Nanobody design against a phage DNA ligase

The target is a DNA ligase from unclassified Caudoviricetes, possibly a single domain of it: MAQRTLFSRPSGPKVSKPIKRRPKVQLDREVLELINRRQRQILVHSNLYYRQNVNLITDAQYDRWSHQLYDLIQDHPKEFRKSAWYEAFRTFDGNTGMGLPYTDPWVEGTATHLLKISGGQPT

The starting binder is a nanobody (VHH), numbered sequentially along its chain: DVQLQESGGGLVQAGGSLRLSCAASGSILKFILVGWWRQAPGKEREFVARIFDGEDTNLADSVKGRFTISIDSAENTLALQMNRLKPEDTAVYYCFALGGTQYWGQGTQVTVSS

All structures and binding effects described here are inferred by computation, not observed in experiments.

Trial 1. What do F52V in CDR2 and G99A in CDR3 do to the starting binder? Prediction: affinity is about level with that of the parent, meaning the best design so far, and neither change is kept. Phe52 lies against the target's His45 and Leu114, whereas the smaller valine only grazes Leu114. Ala99, like glycine, just brushes the target's Trp106 and Thr110. The binder's Leu33 trades Ile117 for Leu114, its Trp37 picks up Ile117, and its Thr101 loses a hydrogen bond to His113. These exchanges may roughly cancel.

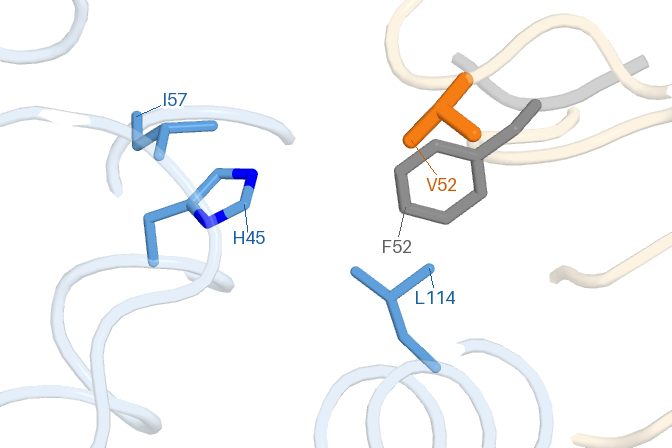
F52V beside target His45, Ile57 and Leu114, with the old side chain gray, the new one orange and target residues blue. Dashes in these pictures mark polar contacts in a single prediction; only those that persist from model to model count as bonds in the text.

Trial 2. How does G99M, a methionine in CDR3, fare? Prediction: a large loss, so Gly99 stays. Methionine rests against the target's Trp106, which glycine hardly reaches, so the contacts alone do not explain the result. Since alanine is tolerated in trial 1, the loop may have room here only for a small residue.

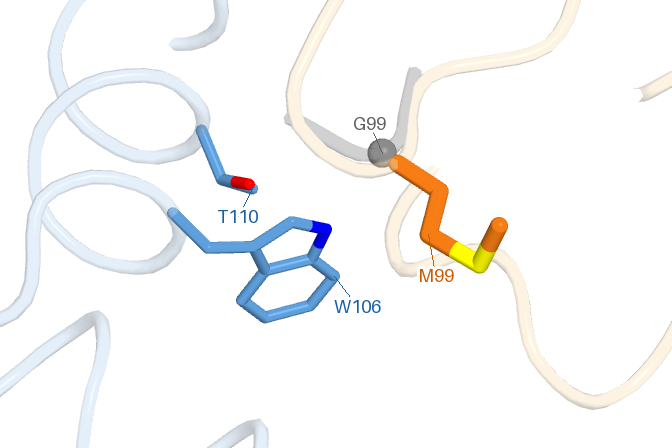
G99M with target Trp106 and Thr110.

Trial 3. What follows from L29F in CDR1 together with G54Q in CDR2? Prediction: the calculation has no real preference, and the parent stands. Phe29 keeps both of leucine's interactions, a contact with the target's Glu33 and a backbone hydrogen bond to its Arg40. Gly54 has no lasting contact, while glutamine hydrogen-bonds to Glu33 and leans on the target's Arg37. The binder's Gly100 also gains a hydrogen bond between its backbone and that of Thr110. The additions bring no net benefit, perhaps because polar groups must give up water to pair.

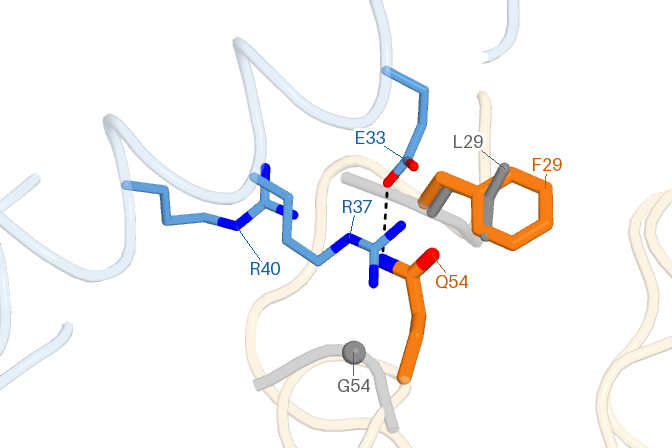
L29F and G54Q with target Glu33, Arg37 and Arg40.

Trial 4. Does R50K in CDR2 make a difference? Prediction: affinity is essentially unchanged, and Arg50 remains. Neither arginine nor lysine holds a steady contact with the target, so exchanging one long, positive side chain for another probably alters little.

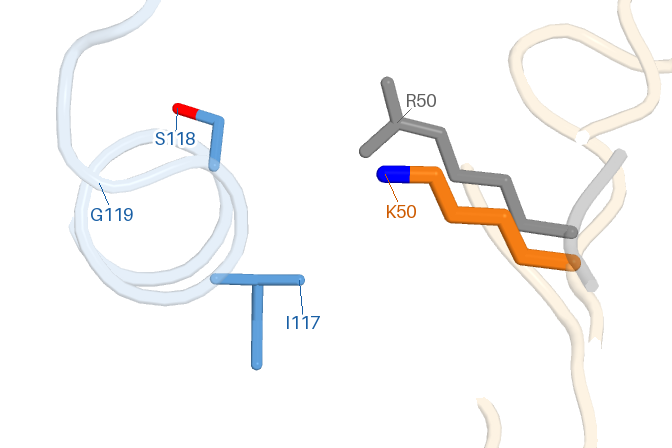
R50K near target Ile117, Ser118 and Gly119.

Trial 5. What happens when K30G in CDR1 accompanies F52I in CDR2? Prediction: the variant is superior by the score and becomes the parent. Lys30 only skims the target's Arg40 and Trp106, and glycine retains a faint contact with Arg40. Ile52 gives up phenylalanine's packing against the target's His45 and merely brushes Leu114. The binder's Trp37 gains Ile117, while its Thr101 loses the bond to His113. This resembles trial 1, so the contacts do not explain the gain. Removing a positive charge near Arg40 could help, but neither change is tested alone.

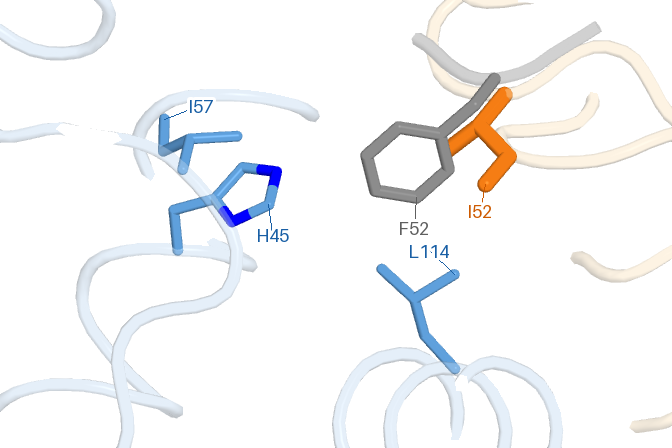
F52I with target His45, Ile57 and Leu114.

Trial 6. How do D53G and N58L, both in CDR2, compare with the new parent? Prediction: this variant binds more weakly and is set aside. Asp53 hydrogen-bonds to the target's His45, bonds through its backbone to Gln41, and sits against Gln41 and Trp65. Glycine leaves only glancing contacts with Gln61 and Trp65. Leu58 meets the target's Gly119, where asparagine has no regular partner. The binder also moves: its Leu29 lets go of Glu33 and Arg40, Gly30 takes over the Arg40 bond, and Ile32 and Leu33 meet Leu114. Emptying position 53 may remove an anchor, though N58L could contribute.

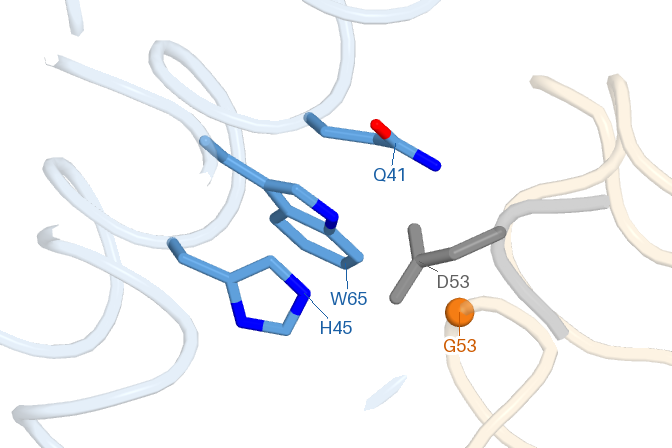
D53G with target Gln41, His45 and Trp65.

Trial 7. What is the effect of D56T in CDR2 with Q102E in CDR3? Prediction: affinity is much lower, and both are dropped. Thr56 reaches the target's last residue, Thr123, unlike the aspartate it replaces, and the binder's Ile52 gains that contact too. Glu102 preserves glutamine's hydrogen bond and packing with the target's His113, but loses its contacts with Pro122 and Thr123, including a bond to the Thr123 backbone. The binder's Glu55 also loses a salt bridge to Arg37. These lost polar links may matter, but the cost cannot be assigned to either change.

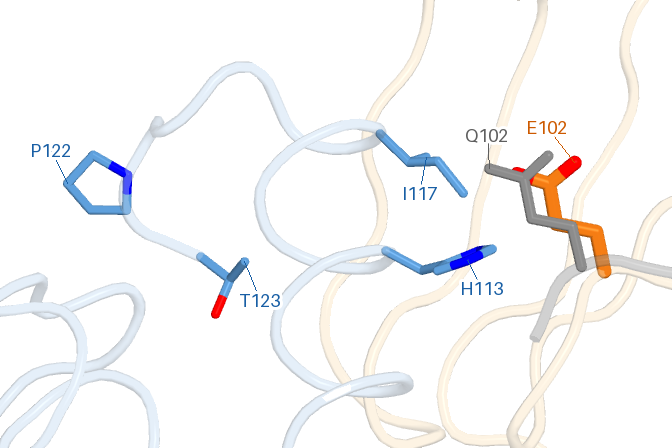
Q102E with target His113, Ile117, Pro122 and Thr123.

Trial 8. How does the calculation treat L98F in CDR3? Prediction: it is strongly disfavored, and Leu98 is retained. Leucine nestles against the target's His113 and Leu114. Phenylalanine adds Thr110 and Ile117 on the same helix, but the binder settles differently. Its Leu29 loses Glu33 and Arg40, and its Ile32 leaves Val44, joining Leu33 against Leu114. The larger, rigid ring seems to gain local contact at the expense of CDR1's placement.

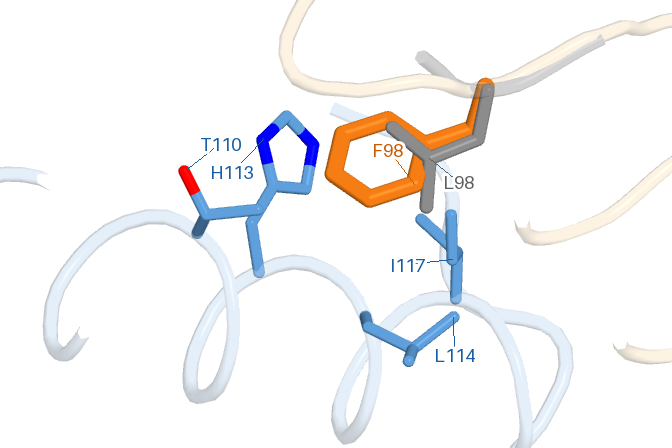
L98F with target Thr110, His113, Leu114 and Ile117, the old binder laid onto the new pose.

Trial 9. What comes of R50W in CDR2? Prediction: a gain, and Trp50 is carried forward. In this parent, arginine scarcely reaches the target's Ile117. Tryptophan lies against it, while the binder's Trp37 gives up its own Ile117 contact and Ile52 picks up Thr123. A broad aromatic face probably covers the nonpolar isoleucine better than a flexible, charged chain, which also fits lysine's lack of effect in trial 4.

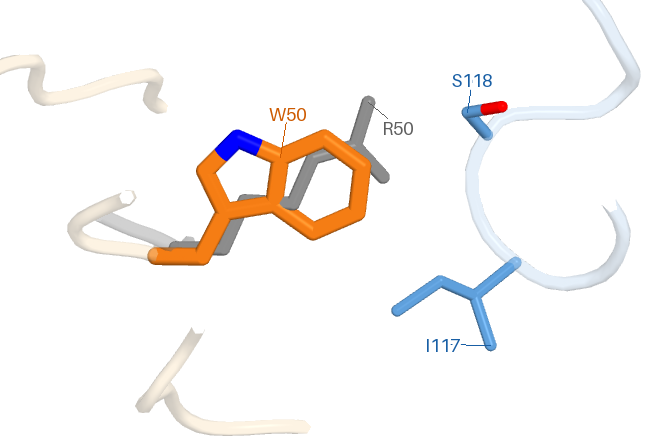
R50W with target Ile117 and Ser118.

Trial 10. With Trp50 in place, what does L98F do? Prediction: the variant is inferior by the score and is not adopted. Phenylalanine again extends leucine's contacts from the target's His113 and Leu114 to Thr110 and Ile117, and again the binder is displaced. Its Leu29 loses Glu33 and Arg40, and its Ile32 loses Val44. A new backbone bond from Gly30 to Arg40 and more CDR1 contact with Leu114 apparently do not compensate.

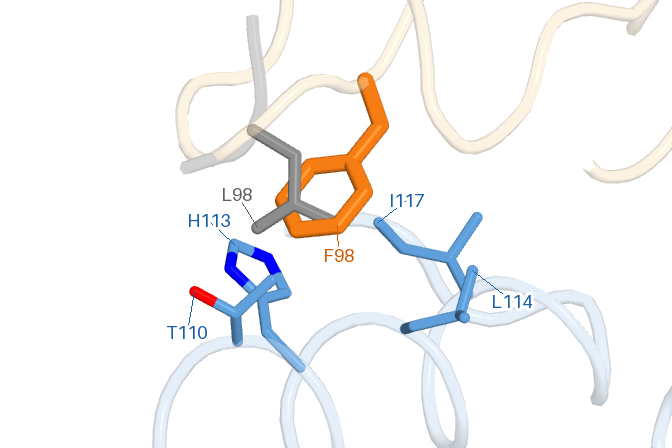
L98F with target Thr110, His113, Leu114 and Ile117.

Trial 11. What results from pairing D53Y in CDR2 with Q102E in CDR3? Prediction: the variant binds more tightly and becomes the parent. Asp53 here engages the target's Gln41 and, through its backbone, Arg37. Tyrosine keeps the Arg37 bond, fits among Gln41, His45, Ile57, Trp65 and Thr123, and hydrogen-bonds to His45 and Thr123. Its ring and hydroxyl appear well suited to this partly nonpolar, partly polar pocket. Glu102 retains glutamine's hold on the target's His113 and adds a salt bridge to Lys116, absent in trial 7. The binder's Glu55 loses a salt bridge to Arg38. Either change, or both, could supply the gain.

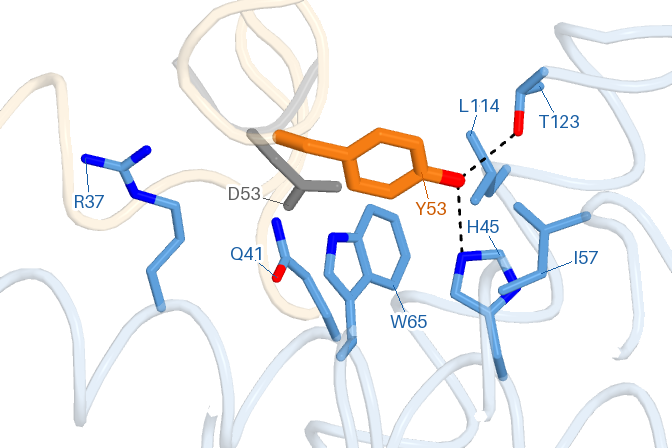
D53Y with target Arg37, Gln41, His45, Ile57, Trp65, Leu114 and Thr123.

Trial 12. What does a positive charge in CDR1, L29R, do? Prediction: there is no appreciable gain or loss, so Leu29 stays. Arginine keeps the contact with the target's Glu33 and the backbone bond to Arg40, and adds salt bridges to the target's Glu30 and Glu33. Those bridges may be worth little if water competes for the charges.

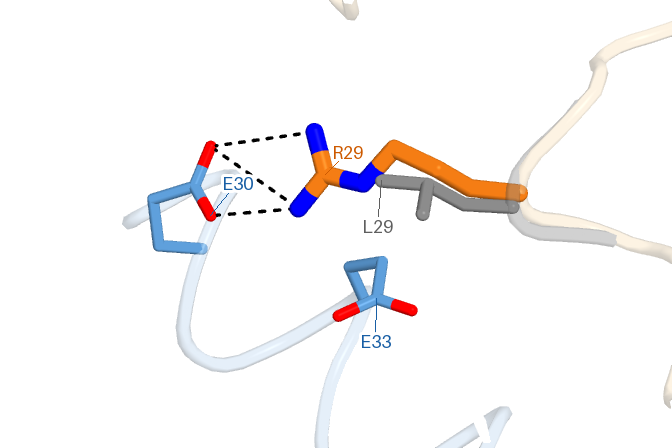
L29R with target Glu30 and Glu33.

Trial 13. How does the binder respond to W50R and Y53S in CDR2? Prediction: affinity is far lower, and the parent is kept. Arg50 makes only slight contact with the target's Ile117, which tryptophan covers. Of tyrosine's many partners, serine keeps just Gln41, to which it hydrogen-bonds. The binder's Leu98 loses Thr110, although Glu55 regains its bridge to Arg38. Trial 9 suggests that losing tryptophan accounts for some of the drop, and the vacated tyrosine pocket plausibly adds to it.

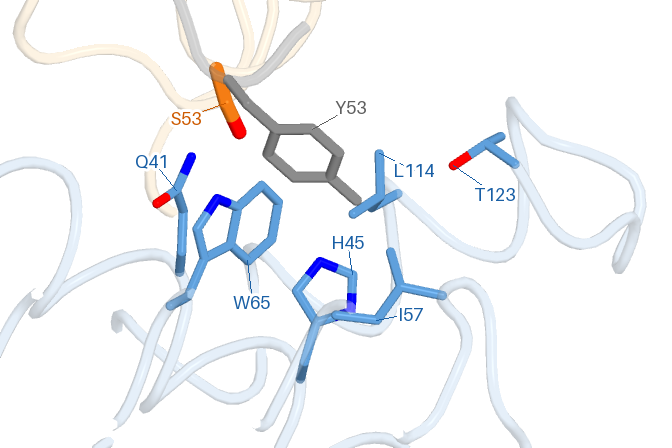
Y53S with target Gln41, His45, Ile57, Trp65, Leu114 and Thr123.

Trial 14. What about L98F in a parent carrying Tyr53 and Glu102? Prediction: a large loss, leaving Leu98 in place. Leucine now reaches the target's Thr110 as well as His113 and Leu114, so phenylalanine adds only Ile117. The binder moves, gaining contacts with Leu114 and Ser118, while its Leu29 loses Glu33 and Arg40 and its Ile32 loses Val44. The same disruption in different parents suggests that the ring is too bulky for this spot.

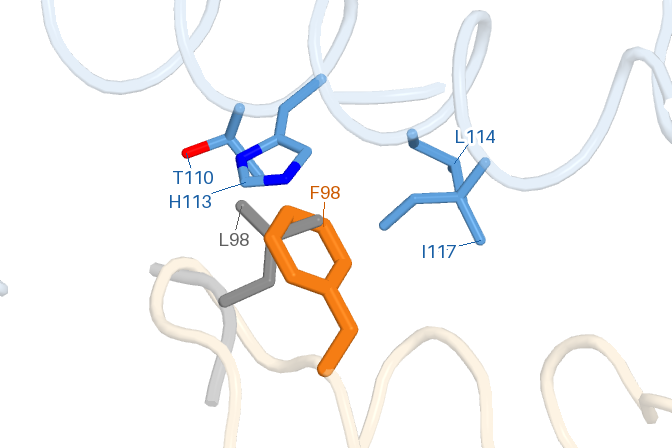
L98F with target Thr110, His113, Leu114 and Ile117.

Trial 15. How does Y53R in CDR2 compare? Prediction: it is heavily disfavored by the calculation, and Tyr53 remains. The variant cannot be placed reliably on the target, so arginine's contacts are unknown. It removes the ring and hydroxyl that engage the pocket around the target's His45 and Trp65, and its positive charge may be unwelcome near the target's Arg37 and Arg40.

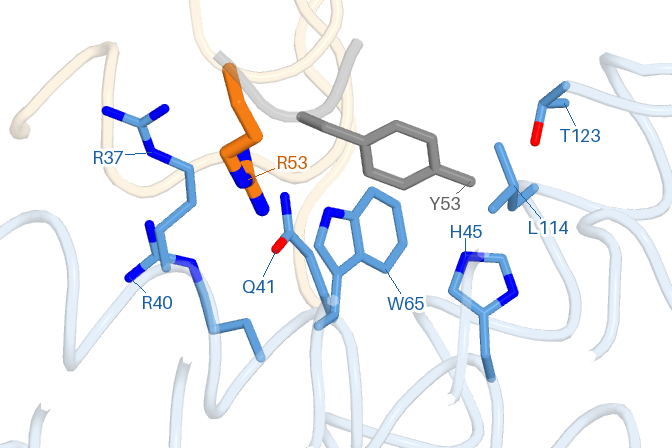
Y53R with target Arg37, Arg40, Gln41, His45, Trp65, Leu114 and Thr123, the variant laid onto the parent's pose.

Trial 16. What do G99F and G100H, neighbors in CDR3, produce? Prediction: the variant binds much more weakly and is discarded. Both rings press against the target's Trp106, which the glycines at most brush, and the backbone bond to Thr110 passes from position 100 to 99. The binder's Ile32 trades Val44 for Arg40, and Tyr53 loses Ile57 and its bond to Thr123. As with Met99, bulk may distort a loop that needs small residues, though the two changes are not separated.

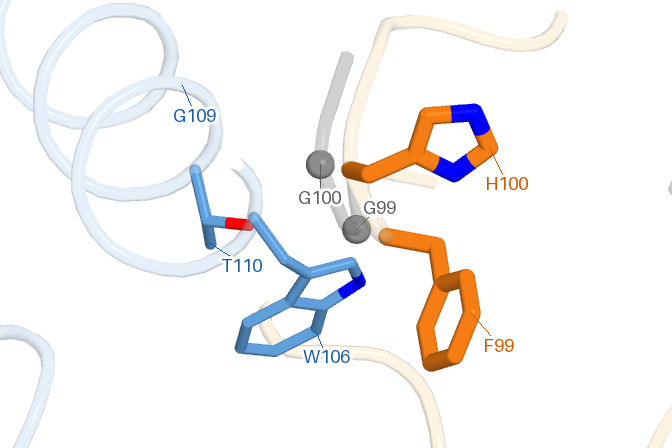
G99F and G100H with target Trp106, Gly109 and Thr110.

Trial 17. What is the outcome of L29N with I32L in CDR1? Prediction: the score is about even, and neither is carried forward. Asn29 loses leucine's contact with the target's Glu33 but keeps the backbone bond to Arg40. Leu32 stays on the target's Thr110 and exchanges isoleucine's Val44 contact for Leu114, while the binder's Tyr53 slips off Ile57. Every replacement at position 29 preserves the Arg40 bond, suggesting that the backbone matters more there than the side chain.

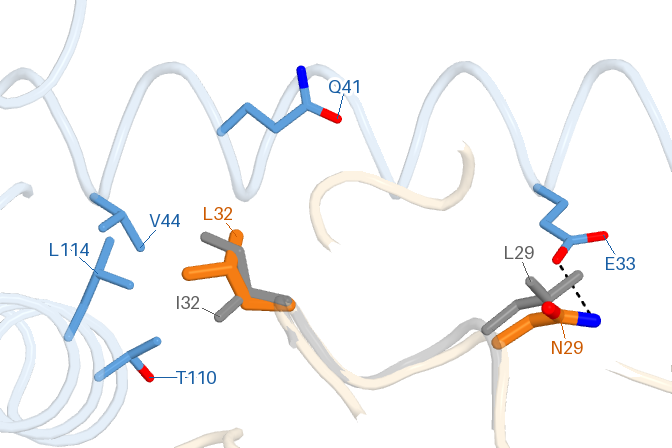
L29N and I32L with target Glu33, Gln41, Val44, Thr110 and Leu114.

Trial 18. What does E102I in CDR3 do? Prediction: affinity is lower, so Glu102 is kept. Isoleucine lies against the target's His113 and Ile117 but can form neither glutamate's hydrogen bond to His113 nor its salt bridge to Lys116. The binder's Ile32 and Ile52 gain Leu114, but Ile32 loses Val44, and Tyr53 loses Ile57 and its bond to Thr123. In this parent, polar pairing seems to outweigh the added nonpolar contact.

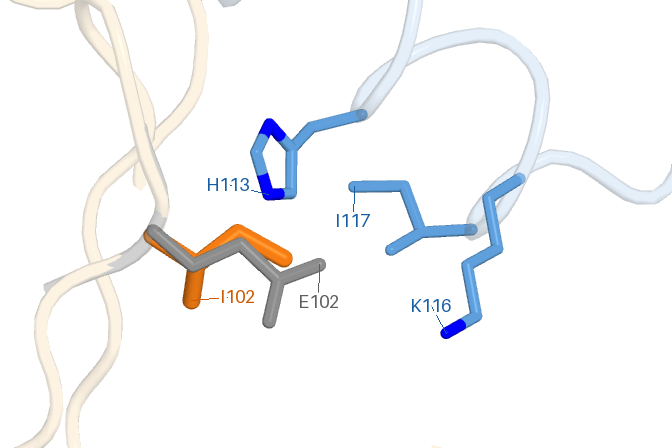
E102I with target His113, Lys116 and Ile117.

The best design overall comes from trial 11 and carries K30G, R50W, F52I, D53Y and Q102E. It is far superior to the start by the score, and its interface is modelled with confidence.

Final sequence: DVQLQESGGGLVQAGGSLRLSCAASGSILGFILVGWWRQAPGKEREFVAWIIYGEDTNLADSVKGRFTISIDSAENTLALQMNRLKPEDTAVYYCFALGGTEYWGQGTQVTVSS

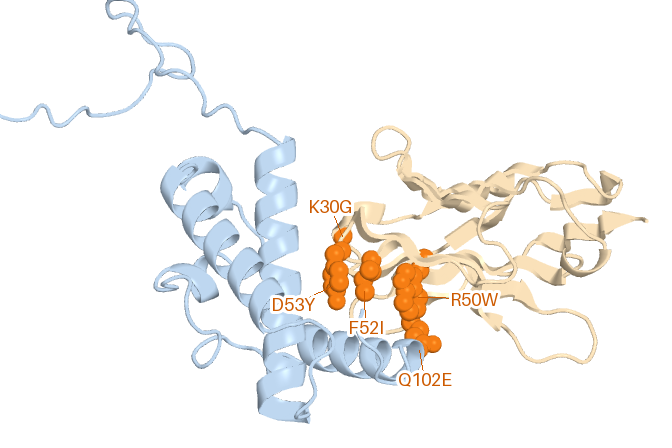
The whole final complex, with the target pale blue, the binder pale orange and side chains that differ from the start as orange spheres.

The predictions favor a binder that covers the target helix running through Thr110, His113, Leu114 and Ile117. Leucine at binder position 98 fits its middle, and tryptophan at 50 joins Leu33 and Phe96 around Ile117. Position 102 favors a polar partner for His113, with glutamate suitable when it also reaches Lys116. At 53, tyrosine supplies both a ring and a hydroxyl for the pocket formed by the target's Gln41, His45, Ile57, Trp65 and Thr123. CDR1 contributes an aliphatic side chain at 32 and a backbone bond to Arg40 from position 29, whose side chain can vary. Gly30 and Ile52 are favored as a pair.

The calculations argue against phenylalanine at 98, arginine at 53 and isoleucine at 102, and against bulk in the Gly99–Gly100 stretch. Very small residues at 53 and threonine at 56 also appear in disfavored variants, though only alongside other changes. Extra contacts are not in themselves predicted to help, especially when they pull CDR1 or Tyr53 away from their partners on the target.